# Editing a minibinder against dephospho-CoA kinase

The target is dephospho-CoA kinase from Negativicutes, the enzyme that completes coenzyme A synthesis. The binding site is mostly helical and mixes hydrophobic side chains with charged and polar ones.

Target sequence: MYIVGLTGGIATGKSTVSAMLAELGAYIIDTDKIAHNLVLPGQPAFHAVVAHFGGGIVRSDGNLNREVLGEIIFKNPEERTCLERITHPFIEEQVNEDIKKGEELGYKLVVVDVPLLFEVGWQNRVDEVWVVYVDQKVQISRLIARNQLTYEQAQVRINAQLHVKEKAKQADVVIDNTLDTENTKKQVVSAWQDVCNRAQKLIVEKV

Starting 75-residue binder: RKRVKFPGYEAARAARFMDVLLEWLREEGDPLYEEVYEAYENGDEKRLFGAINRVAKRMPERMRILLYWFFPDLQ

Predicted structure:
């Protein structure tokens, strides 16, 4: 299986590019959705988290109290490490299972969507990295409009991530989503055609 | 109340975010603690988020963790 890691920055439009890839027939694994679903009530990861942190992190509706858990792990780096050690094996197992399902369906290439790919150190776990890029002025403007933030509020969110310009320098493919959707789609179609050819060549060489 | 509002967020969640942030800065002896506290209490939104942004530039990973756990829908 050839693995493309898809990432970007806050408000760069990675979901737009992901949707374009899906329309082109890409098999996509959404790691944020996986992580979210694994800690829903009744899931094995939910039970493991509650067993470690205690019932105080559970709301009356049965869901995790993200604010309480967030405060604990923010104040206690060792507890953050524990949470990661509990949850990461479940995430990795589910990603590996989804890759296997893609192979059984005949896919030769998978797109793994990892919003914080560089920040979590996944750049070495994929065959190539794609970054959805946008000019910083456009990034700020889109974030303000999307979440009804002030300029200063948007700056905090952007500066809490590795800047997308720096991510782009480390990418194998950059999709520039600064302009309109048609411009972005042309880049995605071209990049998709090229990566399908690279993946096909690599698979033949491994046989 | 005169405190800075967080548009688009539940007021209780925003208040808890600020409580955790202020406790963090106070415990670290961070020089921005007083500015963050005063700007928040006085409703000075531009000054508040300007100061928080300076914290984010110095400690982006810690700020990202805090933002993720209190405001996960902004990823």
């Amino acid at each position: 299986m050839y693995i493309v890691g898809l990432t970007g920055g806050i408000a760069t439009g990675k979901s737009t590019v992901s949707a374009m890839l899906a329309e082109l027939g890409a098999y996509i694994i959404d790691t944020d959705k996986i992580a979210h679903n694994l800690v829903l009530p009744g899931q094995p990861a939910f039970h493991a988290v509650v067993a470690h942190f205690g019932g105080g992190i559970v709301r009356s509706d049965g869901n995790l109290n993200r604010e309480v858990l967030g405060e604990i792990i923010f104040k206690n780096p060792e507890e953050r490490t524990c949470l990661e050690r509990i949850t990461h094996p479940f995430i990795e197992e589910q990603v590996n299972e989804d890759i296997k399902k893609g192979e059984e369906l005949g896919y030769k290439l998978v797109v793994v969507d990892v919003p914080l790919l560089f920040e979590v150190g996944w750049q070495n776990r994929v065959d190539e990295v794609w970054v959805v890029y946008v000019d910083q002025k456009v990034q700020i403007s889109r974030l303000i409009a999307r979440n009804q933030l002030t300029y200063e509020q948007a700056q905090v969110r952007i500066n809490a991530q590795l800047h997308v310009k720096e991510k782009a320098k480390q990418a194998d493919v950059v999709i520039d989503n600064t302009l309109d959707t048609e411009n972005t789609k042309k880049q995605v179609v071209s990049a998709w055609q090229d990566v399908c050819n690279r993946a096909q060549k690599l698979i033949v060489e491994k046989v | 109340r005169k405190r800075v509002k967080f548009p688009g967020y539940e007021a209780a969640r925003a208040a808890r975010f600020m409580d955790v942030l202020l406790e963090w800065l106070r415990e670290e002896g961070d020089p921005l603690y007083e500015e963050v506290y005063e700007a928040y209490e006085n409703g000075d939104e531009k000054r508040l988020f300007g100061a928080i942004n300076r914290v984010a530039k110095r400690m982006p990973e810690r700020m990202r963790i805090l933002l993720y756990w209190f405001f996960p829908d902004l990823q």

All structures and effects described here are computed predictions, untested by experiment. Each mutant is compared with the baseline, the best design so far, from which it is made. Residues belong to the binder unless marked as the target's.

## Phenylalanine in place of Leu74

Q: What's this loop edit likely to do to binding?

A: Likely enhance it. Leucine lies against target Asn147 and Arg157; phenylalanine keeps the arginine and reaches target Gln161, while Asp73 gains a hydrogen bond to target Asn147. The larger ring may fill this space better. This becomes the baseline.

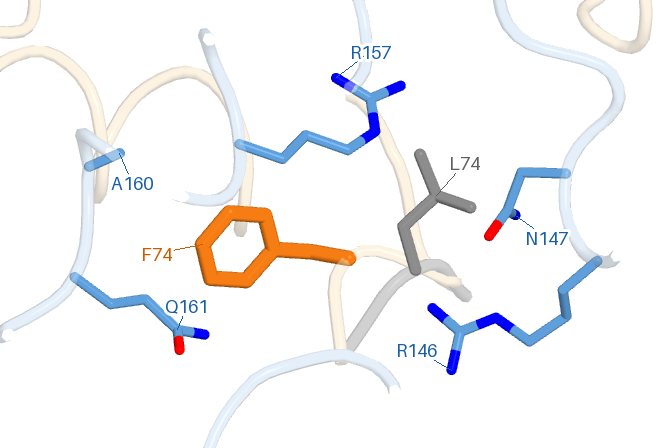
Phenylalanine in place of Leu74, old side chain gray and new orange, with target residues including Arg157 and Gln161 in blue. Each close-up shows one of several predicted models, with close polar atoms joined by dashes; the description keeps to bonds found in a majority of the models.

## Leucine in place of Asn53, tryptophan in place of Arg62

Q: Is this pair's predicted effect on affinity enhancing, neutral or detrimental?

A: Strongly detrimental. No reliable bound arrangement emerges. Asn53 had hydrogen-bonded to target Asn159, and Arg62 to the backbone of target Phe74, bonds that greasier replacements probably cannot preserve.

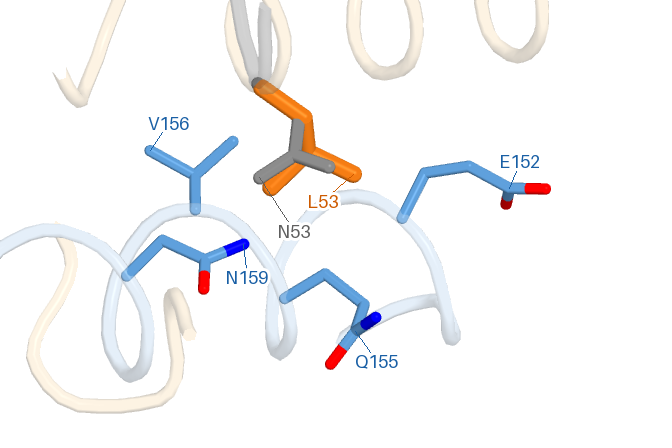
Leucine in place of Asn53, overlaid on the earlier pose near target Val156 and Asn159.

## Tyrosine in place of both Trp24 and Phe70

Q: Suppose someone swapped in both tyrosines. Would that upgrade binding?

A: No, a large predicted downgrade. Position 24 still touches target Phe74, and position 70 adds a hydrogen bond to the backbone of its existing partner, target Glu67. Gln75 leaves target Pro115, but the contacts hardly explain such a drop.

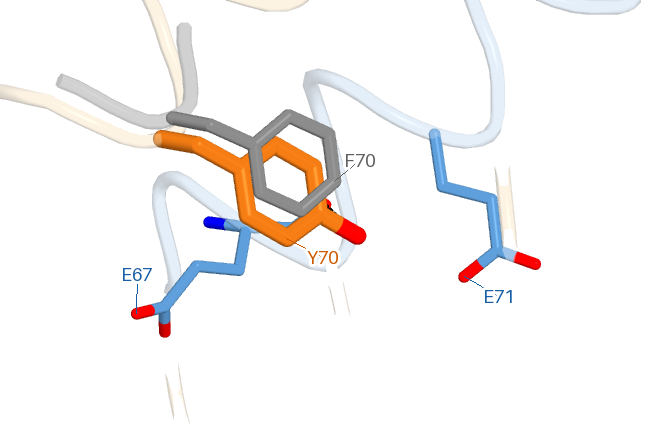
Tyrosine in place of Phe70, near target Glu67 and Glu71.

## Tyrosine in place of Trp24, phenylalanine in place of Trp69, histidine in place of Gln75

Q: What are these edits likely to do to binding?

A: Likely nothing, so the baseline stays. Phe69 keeps tryptophan's partners except target Leu83, while His75 gives up target Pro115, Leu116 and Arg146. Tyr24, still against target Phe74, seems tolerated, casting suspicion on Tyr70 in the previous mutant.

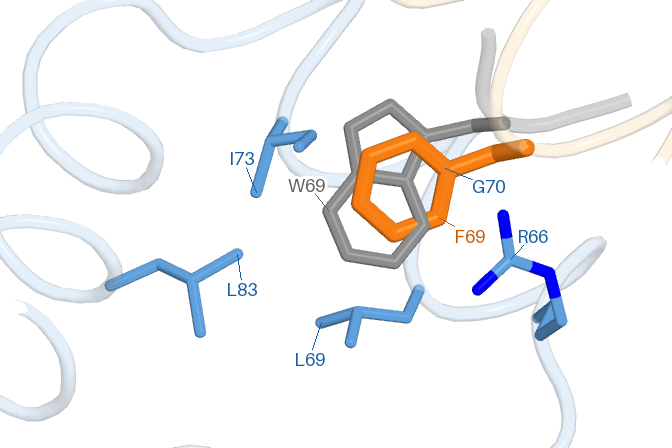
Phenylalanine in place of Trp69, near target Leu69, Ile73 and Leu83.

## Tyrosine in place of Phe70, leucine in place of Phe74

Q: How would you classify this pair: enhancing, neutral or detrimental?

A: Very detrimental to predicted affinity. The binder's placement becomes uncertain. The mutant alters the ring against target Glu67 and removes the one against target Arg157 and Gln161; both may contribute.

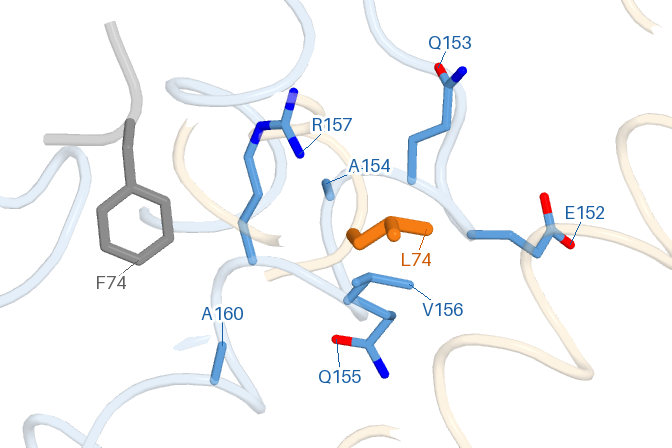
Leucine in place of Phe74, overlaid on the earlier pose near target Arg157 and Ala160.

## Glutamine in place of Phe49, alanine in place of Arg62

Q: Would swapping in Gln49 and Ala62 be an upgrade?

A: No, a steep downgrade in modelled binding. No dependable complex forms. Losing the ring on target Glu152 and Gln153 could be responsible, as could losing arginine's bond to the backbone of target Phe74.

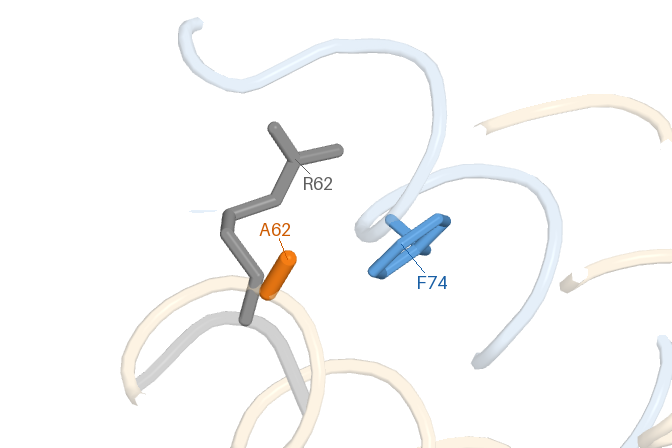
Alanine in place of Arg62, overlaid on the earlier pose beside target Phe74.

## Tryptophan in place of Ile65, leucine in place of Asp73

Q: What are Trp65 and Leu73 likely to do to binding?

A: Likely diminish it greatly. The docking is unresolved. Tryptophan may crowd isoleucine's spot against target Phe74 and Arg80, and leucine cannot reproduce aspartate's hydrogen bond to target Asn147.

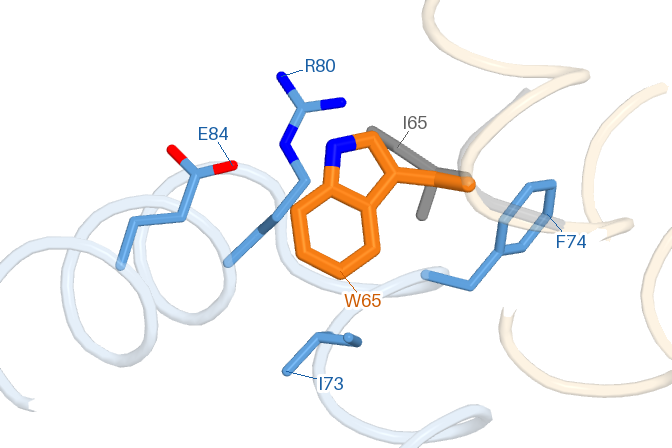
Tryptophan in place of Ile65, near target Phe74 and Arg80.

## Histidine in place of Gln75

Q: Is His75 alone enhancing, neutral or detrimental for affinity?

A: Neutral, by prediction, and it is not kept. Glutamine contacts target Pro115, Leu116 and Arg146; histidine retains the proline and hydrogen-bonds to target Asp32, apparently an even trade.

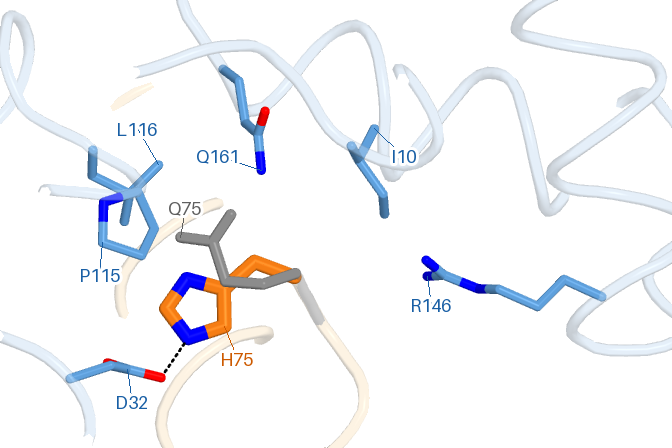
Histidine in place of Gln75, near target Asp32 and Pro115.

## Aspartate in place of Leu32

Q: Suppose someone swapped in Asp32. Would binding benefit?

A: No, a major downgrade is predicted. Leu32, in the second helix, has no stable target contact, yet the mutant cannot be placed reliably. Perhaps the charge disturbs the binder's own fold.

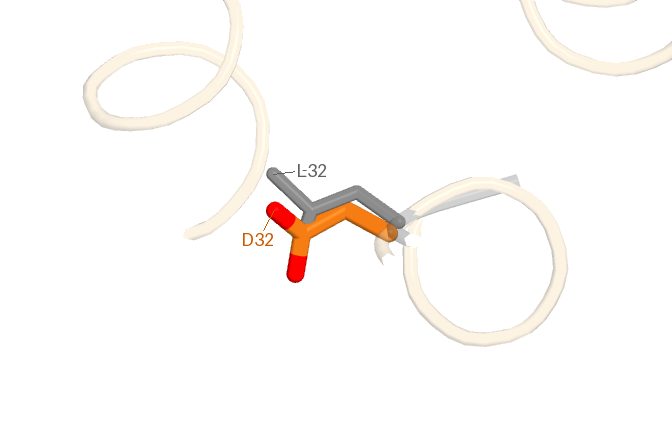
Aspartate in place of Leu32, overlaid on the earlier pose with no target residue nearby.

## Methionine in place of Phe49

Q: What's Met49 likely to do to binding?

A: Likely diminish it. Both side chains reach from the third helix to target Glu152 and Gln153, so the partners don't explain the loss. A flat, rigid ring may cover them better than a flexible chain.

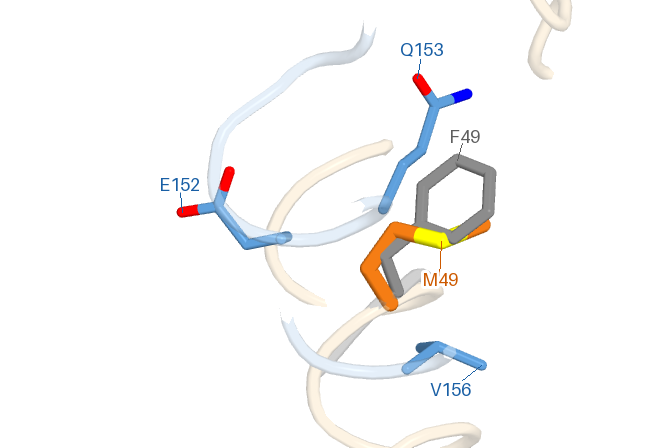
Methionine in place of Phe49, near target Glu152 and Gln153.

## Aspartate in place of Phe49, glycine in place of Glu61

Q: Is this pair enhancing, neutral or detrimental?

A: Severely detrimental to computed affinity. No clear binding mode remains. Aspartate may repel target Glu152, where the ring sat, while glycine removes a salt bridge to target Arg80 and may loosen the fourth helix.

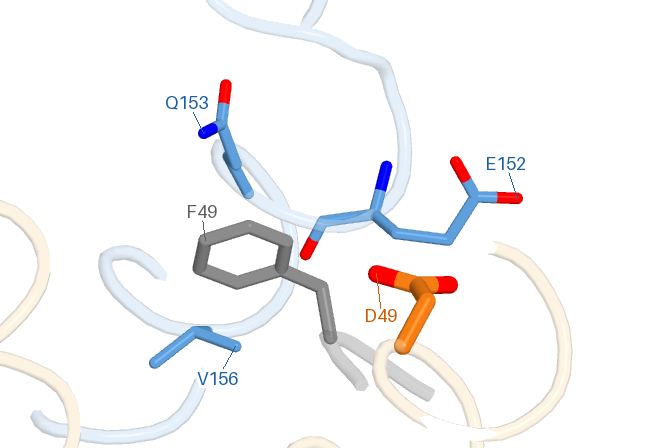
Aspartate in place of Phe49, overlaid on the earlier pose near target Glu152 and Gln153.

## Tyrosine in place of Trp24, valine in place of Ala56

Q: Would swapping in Tyr24 and Val56 upgrade binding?

A: Yes, a predicted upgrade. Alanine only grazes target Val156 and Asn159, whereas valine settles against target Asn159 and Ala160. Tyr24 keeps the contact with target Phe74. Valine plausibly fills a gap, though neither edit is tested alone. Both join the baseline.

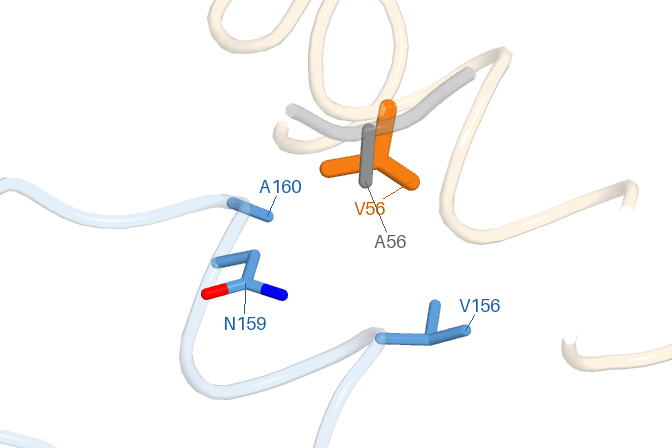
Valine in place of Ala56, near target Asn159 and Ala160.

## Glutamine in place of Tyr9, arginine in place of Pro60, tyrosine in place of Leu67

Q: What's this trio likely to do to binding?

A: Likely enhance it. Arg60 hydrogen-bonds to the backbone of target Asn159 and rests on target Ala160, residues that proline merely brushed. Tyr67 keeps target Val156 and adds target Arg157, to which position 9 loses its hydrogen bond. The credit cannot be divided, and all three carry forward.

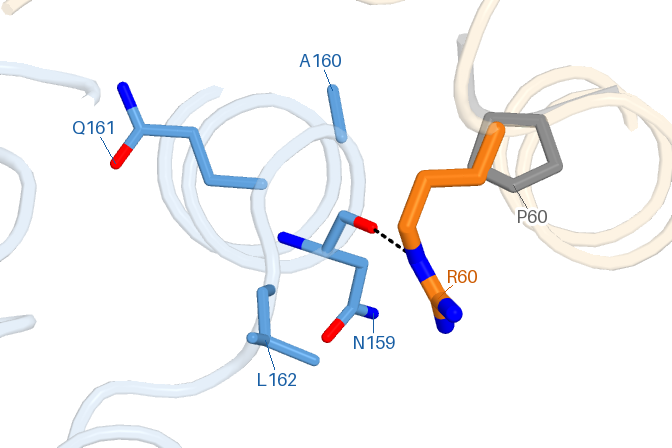
Arginine in place of Pro60, near target Asn159 and Ala160.

## Isoleucine in place of both Glu10 and Met63, arginine in place of Phe70

Q: How would you classify these edits: enhancing, neutral or detrimental?

A: Highly detrimental to expected affinity. The complex becomes ill-defined. Possible causes are losing Glu10's salt bridge to target Arg157, or disturbing Met63's fit on target Phe74 or Phe70's on target Glu67.

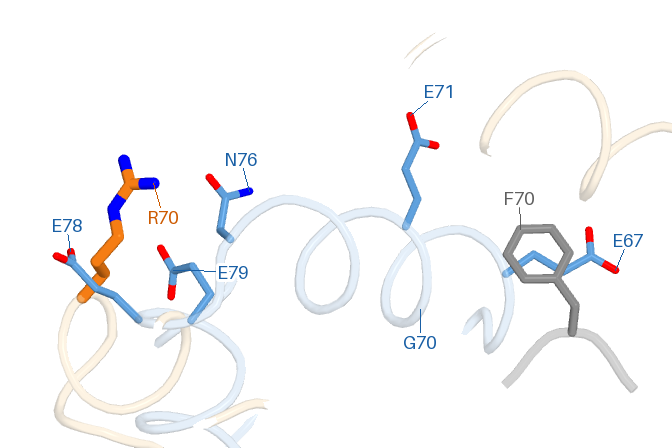
Arginine in place of Phe70, overlaid on the earlier pose near target Glu67 and Glu71.

## Aspartate in place of Arg16, phenylalanine in place of both Ile65 and Tyr68

Q: Suppose someone swapped in all three. Would that upgrade binding?

A: No, a large modelled downgrade. Position 16's salt bridge with target Glu67 becomes a meeting of like charges, probably unfavorable. Position 68 loses its backbone hydrogen bond to target Arg66, while position 65 stays against target Ile73 and Arg80.

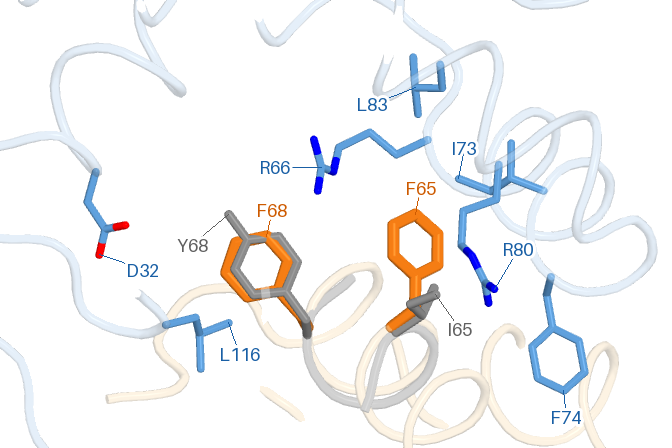
Phenylalanine in place of Ile65 and Tyr68, near target Arg66, Ile73 and Arg80.

## Methionine in place of Phe49, isoleucine in place of Leu66

Q: What are Met49 and Ile66 likely to do to binding?

A: Likely diminish it sharply. The binder finds no convincing position. Phe49 had covered target Glu152, Gln153 and Val156, and Leu66 had touched target Phe74. Methionine hurt less alone on an earlier baseline, suggesting isoleucine contributes.

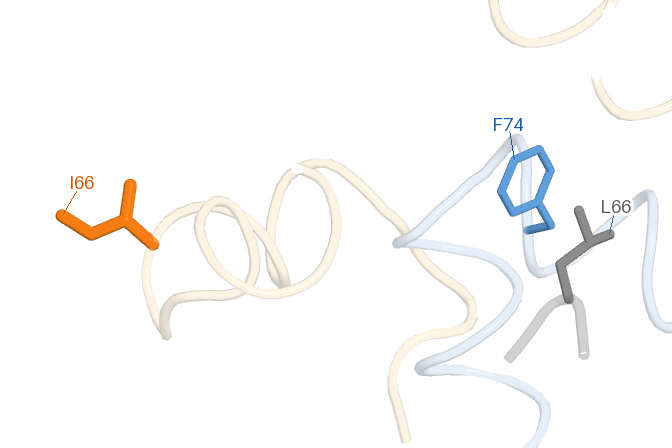
Isoleucine in place of Leu66, overlaid on the earlier pose beside target Phe74.

## Isoleucine in place of Leu66

Q: Is Ile66 alone enhancing, neutral or detrimental?

A: Strongly detrimental to predicted affinity. This edit suffices to leave the docking uncertain. Isoleucine branches closer to the backbone than leucine, which may strain the helix or spoil the fit against target Phe74.

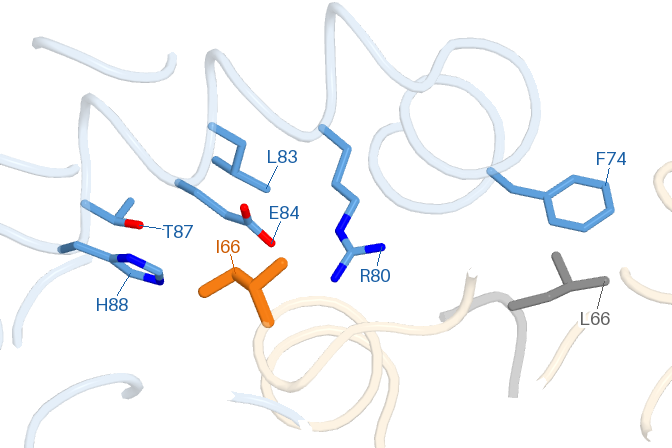
Isoleucine in place of Leu66, near target Phe74, Arg80 and Leu83.

## Phenylalanine in place of Arg13, leucine in place of Tyr67, tyrosine in place of Phe70

Q: Would swapping in this set upgrade binding?

A: No, a large downgrade is expected. Position 13 stays on target Glu67, and position 67 loses target Arg157. Tyr70 again bonds to the backbone of target Glu67, perhaps too little return for burying a hydroxyl, though its effect is not isolated.

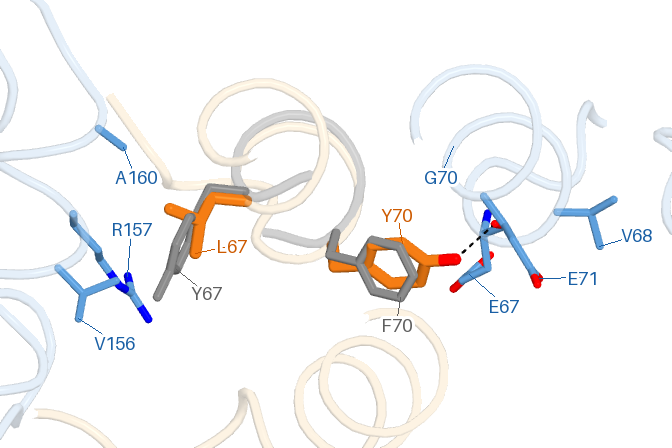
Tyrosine in place of Phe70 and leucine in place of Tyr67, near target Glu67, Val156 and Arg157.

## What this target wants

The best design, predicted to bind far better than the start, carries Gln9, Tyr24, Val56, Arg60, Tyr67 and Phe74.

Final sequence: RKRVKFPGQEAARAARFMDVLLEYLREEGDPLYEEVYEAYENGDEKRLFGAINRVVKRMRERMRILYYWFFPDFQ

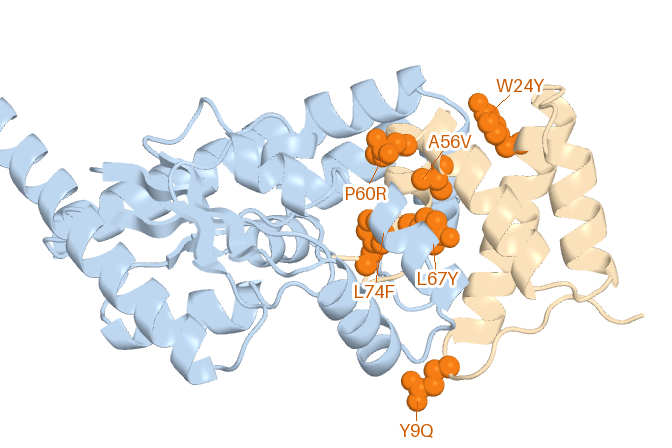
The final complex, target pale blue and binder pale orange, with side chains changed from the start as orange spheres.

The predictions favor close packing on two target regions. Around target Glu67 to Leu83, they favor leucine at binder position 66, aromatic rings at 24 and 69, and probably phenylalanine at 70. Around target Glu152 to Gln161, they favor phenylalanine at 49 and 74, each supported by a single edit, plus Val56, Arg60 and Tyr67, supported only in combinations. Position 75 accepts glutamine or histidine.

The polar contacts of Glu10, Arg16, Asn53, Glu61, Arg62 and Asp73 appear worth keeping, although none is tested alone. The predictions disfavor isoleucine at 66, methionine at 49, aspartate at 32 and, less certainly, acidic side chains facing target Glu67 or Glu152.